Researcher: A phenylalanine on a helix, next to an acidic loop, marks this site on a MoaD/ThiS family protein from Chloroflexota. The binder is a nanobody, numbered sequentially along its chain rather than by an antibody scheme.

The target is: MPTLRIPTHLRSHTEEQREVRVSGDTVAKILADFATRYPAVRPHVFDENGELRPFVNLFLNDEDVRFLQGTETHVNEDDRLMLLSTVAGG

The starting design is: QVQLVESGGGVVQAGGSLRLSCAASGSTSRILIMAWYRQAPGNVRRLVAAISRSGTSSNYEDSVRGRFTISRDNAENTVSLQMNSLKPEDTAIYYCNVHVVDEDTDEYSQSWGQGTQVTVSS

Co-folded model of the target and the binder:
């Protein structure tokens, strides 16, 4: 099962887990599984159209999925995903 | 934290070339995305090009596509921008930018260089 690393400020919505196992062979399916199991994350992660919010980035093995095939990017069993929120930068 | 040192700016005639370079140092975090932004007088800072950690994927502002090439060297923690076929409208301060994640806290942040001036004369 691939894993999804959770940013600190969302962990209260994922039972205080730093990392969760997720199901799916595409990014879209992974995100759907994640949001189905933890519905309270939806307003923090997705906009009204169901797309990732601009401040939210998803990385697959340290590659931003927007550099790949976006939500259609293929996900393997050993893959590691990170959900990261941009904070104010310098 | 990450310190960024830009180089390679200057004055060049239209149609000419420049190569910008940016070295990242002092990082205890993982550098994910490296990018170049530019700010022309009276305008907001805008993305010029960004490159993924593996260096295999990159994107470009439409106006520079085909003329500029971004590259990175992870052994040296550097990002470069090869700028060819320069036009007067490319005149701007160019800023190096990196996206980093703290391996212990998963905090995601950006760092910026001080900028290097590029001036393209007609």
């Amino acid at each position: 099962m691939p894993t999804l690393r959770i940013p600190t400020h969302l962990r209260s919505h994922t039972e205080e887990q730093r990392e969760v196992r997720v199901s799916g062979d595409t990014v879209a399916k992974i995100l759907a599984d994640f949001a189905t199991r933890y519905p309270a994350v939806r307003p923090h992660v997705f906009d009204e159209n169901g797309e990732l919010r601009p401040f939210v980035n998803l990385f697959l093995n340290d590659e931003d999925v927007r550099f790949l095939q976006g939500t259609e990017t293929h996900v393997n069993e050993d893959d590691r995903l990170m959900l990261l929120s941009t904070v104010a930068g310098g | 934290q990450v310190q960024l040192v830009e180089s390679g700016g200057g004055v060049v005639q239209a149609g000419g070339s420049l190569r910008l370079s940016c070295a990242a140092s002092g990082s205890t975090s993982r550098i994910l995305i490296m990018a170049w932004y530019r700010q022309a007088p009276g305008n907001v800072r805008r993305l010029v090009a960004a490159i993924s950690r593996s260096g295999t994927s990159s994107n470009y502002e439409d106006s520079v596509r085909g003329r500029f090439t971004i590259s990175r060297d992870n052994a040296e923690n550097t990002v470069s921008l090869q700028m060819n076929s320069l036009k007067p409208e490319d005149t701007a301060i160019y800023y190096c930018n990196v996206h980093v994640v703290d391996e212990d806290t998963d905090e995601y942040s950006q760092s910026w260089g001080q900028g290097t001036q590029v001036t393209v004369s007609s």

How do they meet?

Modeller: Every structure and every change in binding here is a prediction, with no measurement behind it. That phenylalanine is the target's Phe67, and the binder's CDR1 and CDR2 gather around it, Phe59 and the loop of Asp62, Glu63 and Asp64. CDR3 crosses the target's sheet at Leu84 and reaches its Arg5, Arg11 and Arg18.

Researcher: What happens with S57Y and E103D together?

Modeller: Binder Ser57, in CDR2, touches target Phe67 and hydrogen-bonds to its backbone, while Glu103, in CDR3, has a backbone hydrogen bond with target Arg18. Predicted binding is stronger, and this mutant becomes the running best. Tyr57 gives up the hydrogen bond but lies against target Phe67 and Leu68, and Asp103 keeps the Arg18 bond. The ring plausibly buries more nonpolar surface, though this pair cannot separate the two mutations.

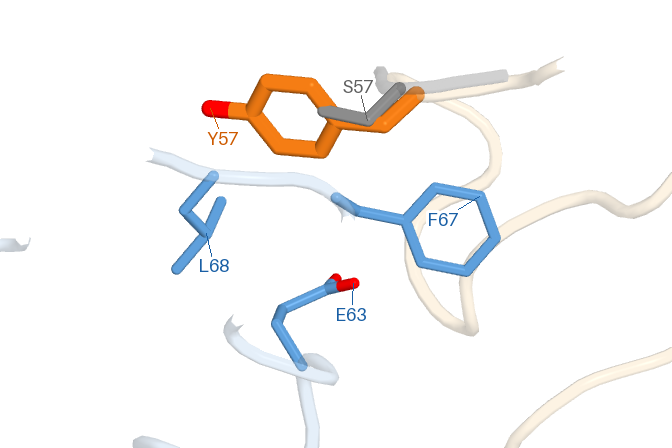
S57Y beside target Glu63, Phe67 and Leu68, with the old side chain gray, the new one orange and target residues blue. Here and below, any dashes link polar atoms that lie close in one sampled model; only those that persist from model to model count as bonds in the text.

Researcher: And N59L with D106Q?

Modeller: Binder Asn59, in CDR2, only grazes target Phe67, while Asp106, in CDR3, forms salt bridges with target Arg5, Arg11 and Arg18. The mutant comes out far behind in the prediction. No reliable bound arrangement emerges. Removing a negative charge from an arginine cluster is the likelier cause, but the leucine may contribute.

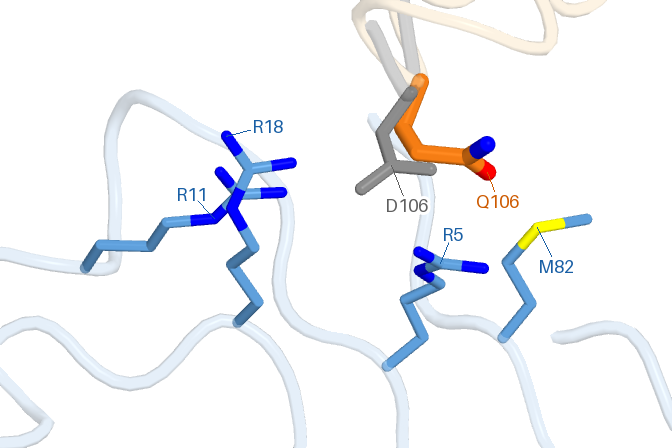
D106Q with target Arg5, Arg11, Arg18 and Met82.

Researcher: What about Y108N?

Modeller: Binder Tyr108, in CDR3, spreads over target Asn57, Phe59, Leu84, Ser85 and Thr86. Predicted affinity is much lower. The complex is too uncertain to read contacts from, but asparagine is probably too small and polar to cover that stretch of sheet.

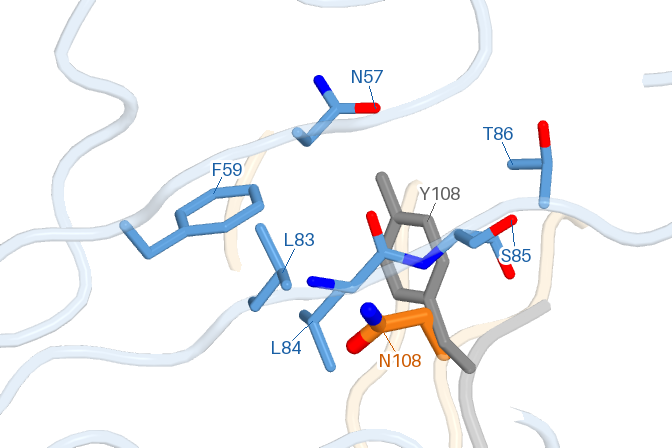
Y108N laid onto the earlier design's pose, with target Asn57, Phe59, Leu83, Leu84, Ser85 and Thr86.

Researcher: And Y108S?

Modeller: It replaces the same ring on the same patch, and is predicted to be strongly deleterious. Again the binder cannot be placed with confidence. Both results suggest that the ring's broad surface matters, and that a hydroxyl alone is no substitute.

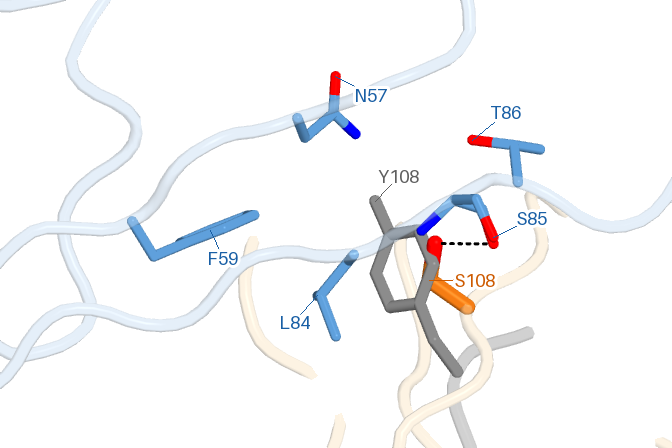
Y108S with target Asn57, Phe59, Leu84, Ser85 and Thr86.

Researcher: What does R53S do?

Modeller: Binder Arg53, in CDR2, has a salt bridge with target Asp62 and a backbone hydrogen bond with Glu63. The mutant comes out ahead in the prediction and is the new running best. Ser53 hydrogen-bonds to the backbone of target Asp62. A short side chain may fit this loop with less loss of freedom than a flexible arginine, making up for the missing salt bridge.

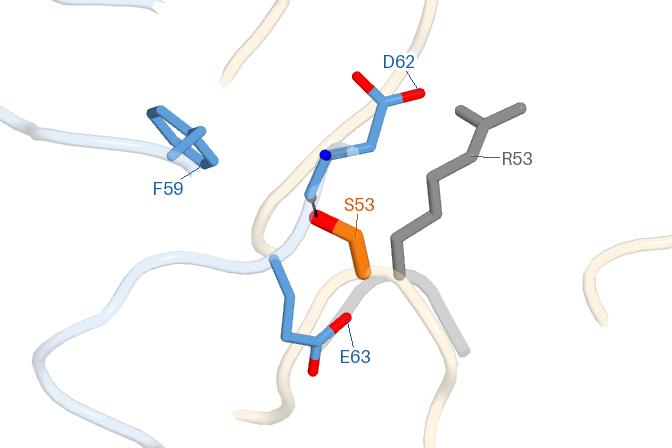
R53S with target Phe59, Asp62 and Glu63.

Researcher: How do I33K and D103I fare?

Modeller: Binder Ile33, in CDR1, sits among target Phe59, Asp64 and Phe67, and Asp103 has its backbone bond to target Arg18. Predicted binding is far weaker. Lys33 gains a salt bridge with target Asp64 but leaves Phe59, and Ile103 makes no lasting contact. The ion pair may not repay placing a charge between aromatic rings, although either mutation could be responsible.

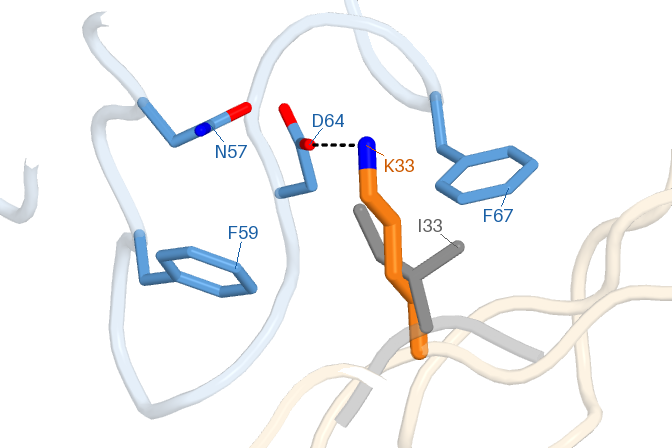
I33K with target Asn57, Phe59, Asp64 and Phe67.

Researcher: What about T56K with V100A?

Modeller: Neither binder Thr56, in CDR2, nor Val100, in CDR3, is in regular contact with the target. The pair is predicted to be beneficial, and both join the running best. The new residues also stay clear of the target. Binder Ser53 gains a backbone hydrogen bond with target Glu63, and binder Thr105 loses one with target Thr8. These contacts do not explain the gain.

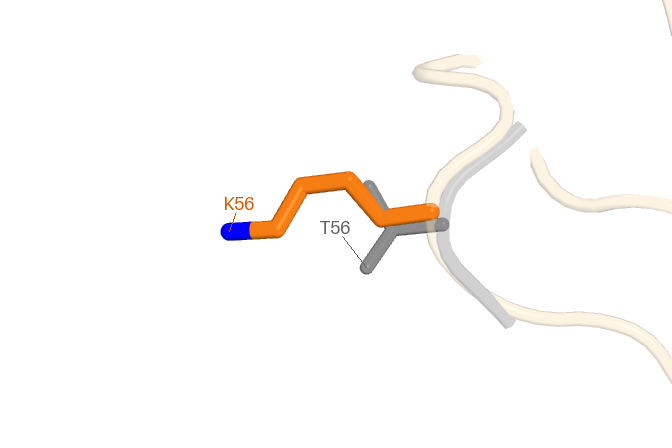
T56K, with no target residue near enough to draw.

Researcher: And T105R?

Modeller: Binder Thr105, in CDR3, now just brushes target Thr8. Predicted affinity is about the same, so the running best stands. Arg105 finds no steady partner, while binder Tyr108 adds a hydrogen bond to target Asn57. The side chain at 105 seems to contribute little.

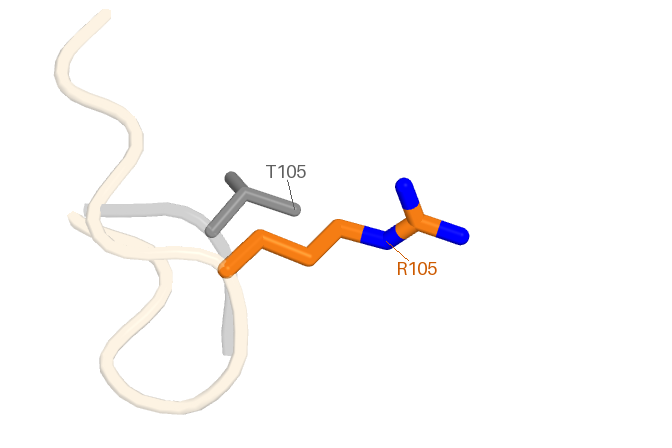
T105R, with no target residue near enough to draw.

Researcher: What comes of I33V with Q110E?

Modeller: Binder Ile33 touches target Phe59, Asp64 and Phe67, and Gln110, in CDR3, rests on target Thr86. Predicted binding is weaker. Val33 keeps both phenylalanines but loses Asp64, Glu110 lets go of Thr86, and binder Tyr108 comes off target Phe59. Thinner packing is a plausible reason, with neither mutation singled out.

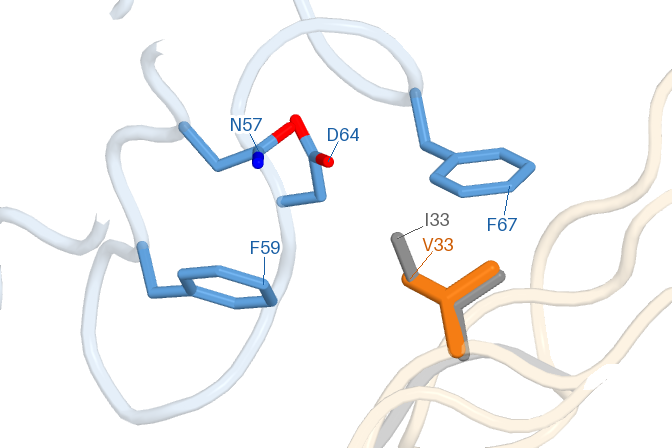
I33V with target Asn57, Phe59, Asp64 and Phe67.

Researcher: And S54N?

Modeller: Binder Ser54, in CDR2, holds target Glu63 through both backbone and side-chain hydrogen bonds. The mutant comes out behind in the prediction. Asn54 keeps the backbone bond, but its side chain merely leans on the glutamate, and binder Ser52 and Tyr57 stop packing against it. The short hydroxyl probably has a geometry that the longer amide cannot match.

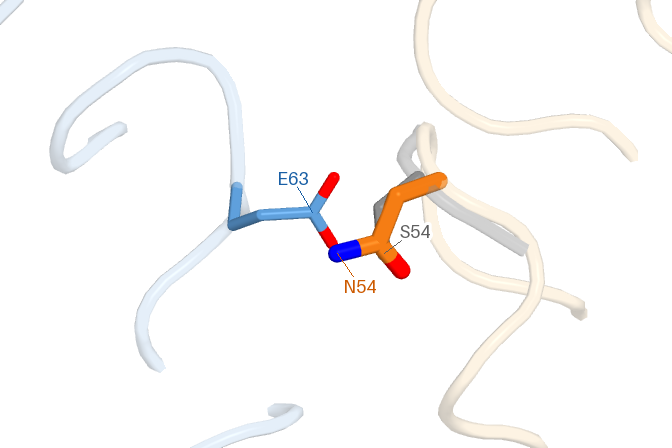
S54N with target Glu63.

Researcher: What about S53H and D103E?

Modeller: Binder Ser53 hydrogen-bonds with target Asp62 and Glu63. In the running best, binder Asp103 has a salt bridge with target Arg5 as well as its bond to Arg18. Predicted affinity is lower. His53 touches Asp62 without the hydrogen bond, though it keeps the one to Glu63, while Glu103 loses the salt bridge and hardly meets Arg18. Both positions may prefer shorter side chains, but their effects are mixed here.

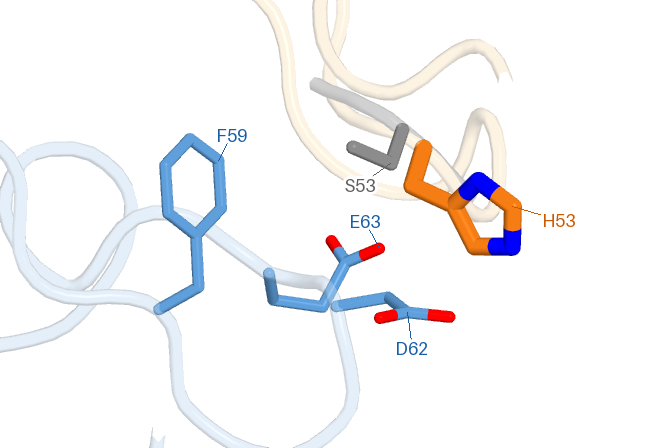
S53H with target Phe59, Asp62 and Glu63.

Researcher: What does T28G do?

Modeller: Binder Thr28, in CDR1, has no stable contact with the target. The mutation is predicted to be neutral and is not kept. Glycine makes no contact either. Elsewhere, binder Val101 meets target Met82 and binder Thr105 regains its bond to Thr8, while binder Asp103 loses its salt bridge, changes that may be minor or cancel out.

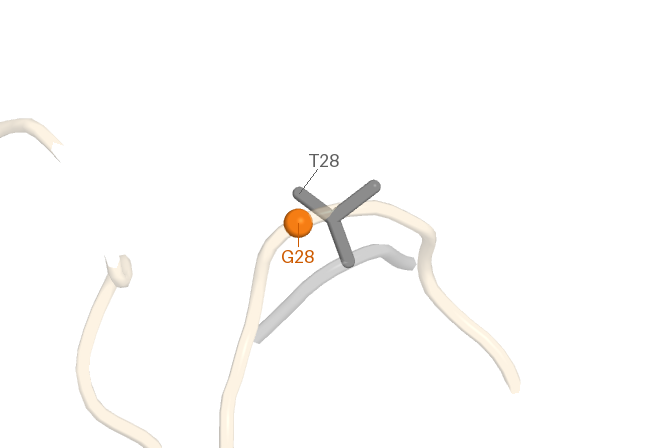
T28G, with no target residue near enough to draw.

Researcher: And I33V paired with H99N?

Modeller: Binder Ile33 lies against target Phe59, Asp64 and Phe67, and His99, in CDR3, skims target Thr86. Predicted binding is essentially unchanged, and the running best stays. Val33 again holds both phenylalanines, and Asn99 makes no steady contact. Valine thus looks tolerable, which points toward Q110E in the earlier pair, unless H99N compensates here.

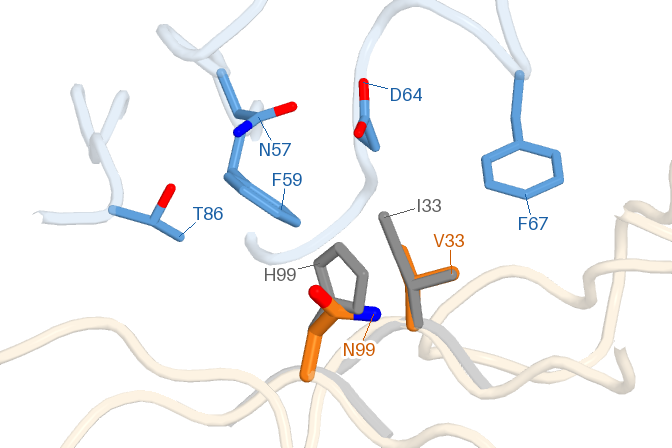
I33V and H99N with target Asn57, Phe59, Asp64, Phe67 and Thr86.

Researcher: What happens with Y57S?

Modeller: Binder Tyr57 now covers target Glu63, Phe67 and Leu68. Restoring serine is predicted to be strongly deleterious. Of those partners, Ser57 reaches only Phe67. This mutant isolates the position, supporting the idea that the tyrosine's wide contact with the helix is valuable in itself.

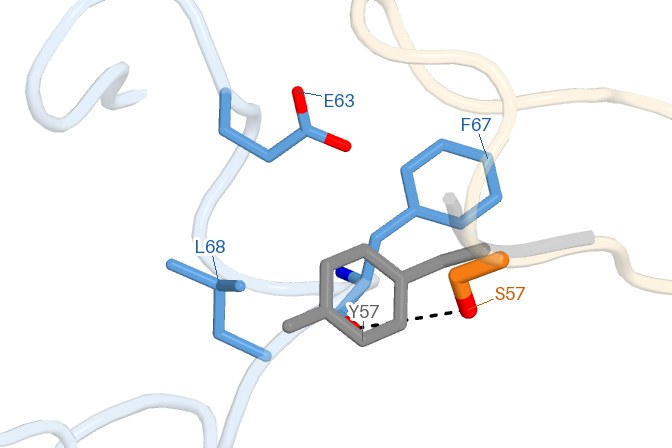
Y57S with target Glu63, Phe67 and Leu68.

Researcher: And S52P with Y57M?

Modeller: Binder Ser52, in CDR2, hydrogen-bonds to target Glu63 and touches Phe67, and binder Tyr57 covers both of those and Leu68. The mutant falls far behind in the prediction. There is no trustworthy pose to inspect. Proline removes a hydroxyl and may distort the loop, and methionine lacks the flat ring, so either could be the cause.

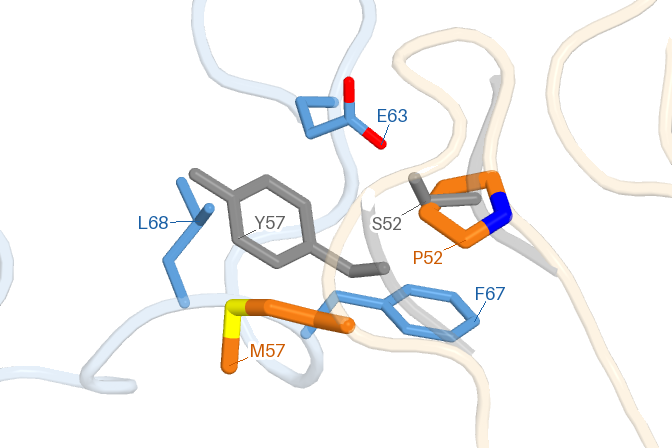
Y57M and S52P laid onto the earlier design's pose, with target Glu63, Phe67 and Leu68.

Researcher: How about R30S and T105N?

Modeller: Binder Arg30, in CDR1, forms a salt bridge with target Asp62 but sits near the like charge of target Arg5. Binder Thr105 lightly touches target Thr8. Predicted affinity is lower. Ser30 has no lasting contact, Asn105 still grazes Thr8, and binder Asp103 loses its links to target Arg5 and Arg18. The lost attractions probably outweigh any relief from repulsion, though neither mutation appears alone.

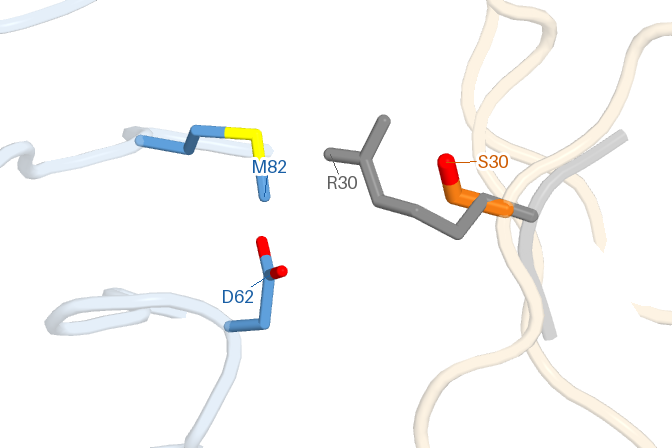
R30S with target Asp62 and Met82.

Researcher: What about S52V with D103N?

Modeller: Binder Ser52 engages target Glu63 and Phe67, and binder Asp103 engages target Arg5 and Arg18. Predicted binding is much weaker. The binder shifts, with Val52 touching only Phe67 and Asn103 disengaged. Binder Ser53 loses its hydrogen bonds to the acidic loop, and Ser54 loses its backbone bond. Removing polar anchors on both sides of the site may be what lets it move.

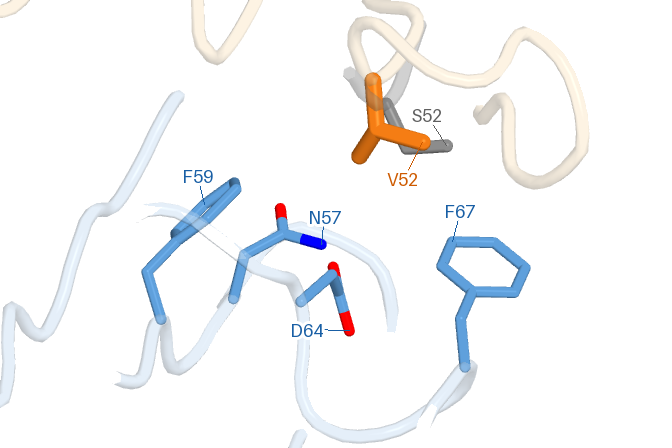
S52V, with the old binder laid onto the new pose, beside target Asn57, Phe59, Asp64 and Phe67.

Researcher: And I33L?

Modeller: Binder Ile33 nestles against target Phe59, Asp64 and Phe67. Predicted affinity is far lower. Leu33 touches the same residues, although binder Ser52 and Tyr57 no longer pack against target Glu63. The contacts hardly explain so large a drop. Since valine can be tolerated, the position may need a side chain that branches next to the backbone.

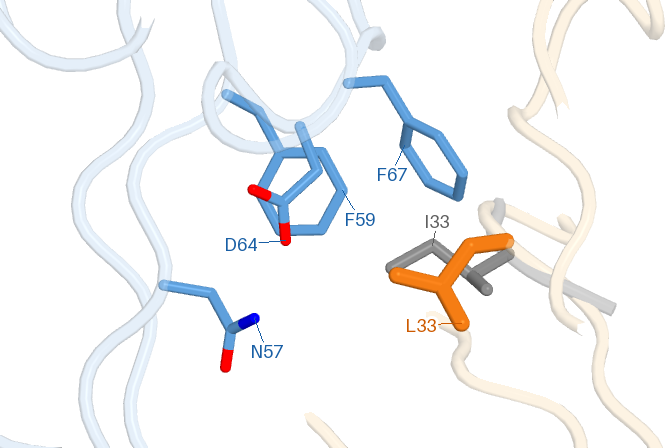
I33L with target Asn57, Phe59, Asp64 and Phe67.

Researcher: Which design is best overall?

Modeller: The one carrying R53S, T56K, S57Y, V100A and E103D. Its predicted binding is far stronger than the starting design's, and its interface is modelled with confidence.

Its sequence is: QVQLVESGGGVVQAGGSLRLSCAASGSTSRILIMAWYRQAPGNVRRLVAAISSSGKYSNYEDSVRGRFTISRDNAENTVSLQMNSLKPEDTAIYYCNVHAVDDDTDEYSQSWGQGTQVTVSS

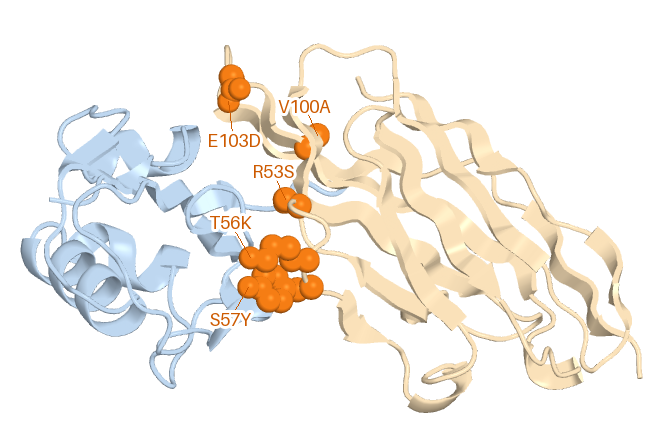
The final complex, with the target pale blue, the binder pale orange and side chains that differ from the start as orange spheres.

Researcher: So what does this target want from a binder?

Modeller: The predictions favor two aromatic anchors on the binder: Tyr57 against target Phe67 and Leu68, and Tyr108 across the target's sheet around Phe59 and Leu84. Between the two phenylalanines, they favor isoleucine, or perhaps valine, at binder position 33.

The target's acidic loop is best met by small hydrogen-bonding side chains, binder Ser52, Ser53 and Ser54, with binder Arg30 pairing with target Asp62. The target's arginine cluster favors binder Asp103 and Asp106. The evidence for positions 30, 52, 103 and 106 comes from paired mutations, so it is less certain.

The predictions argue against shrinking either tyrosine to a small polar residue, putting leucine or lysine at binder position 33, enlarging the serines, or removing the charge from those aspartates. They also caution against choosing by charge alone, since at binder position 53 a serine's hydrogen bond is favored over an arginine's salt bridge.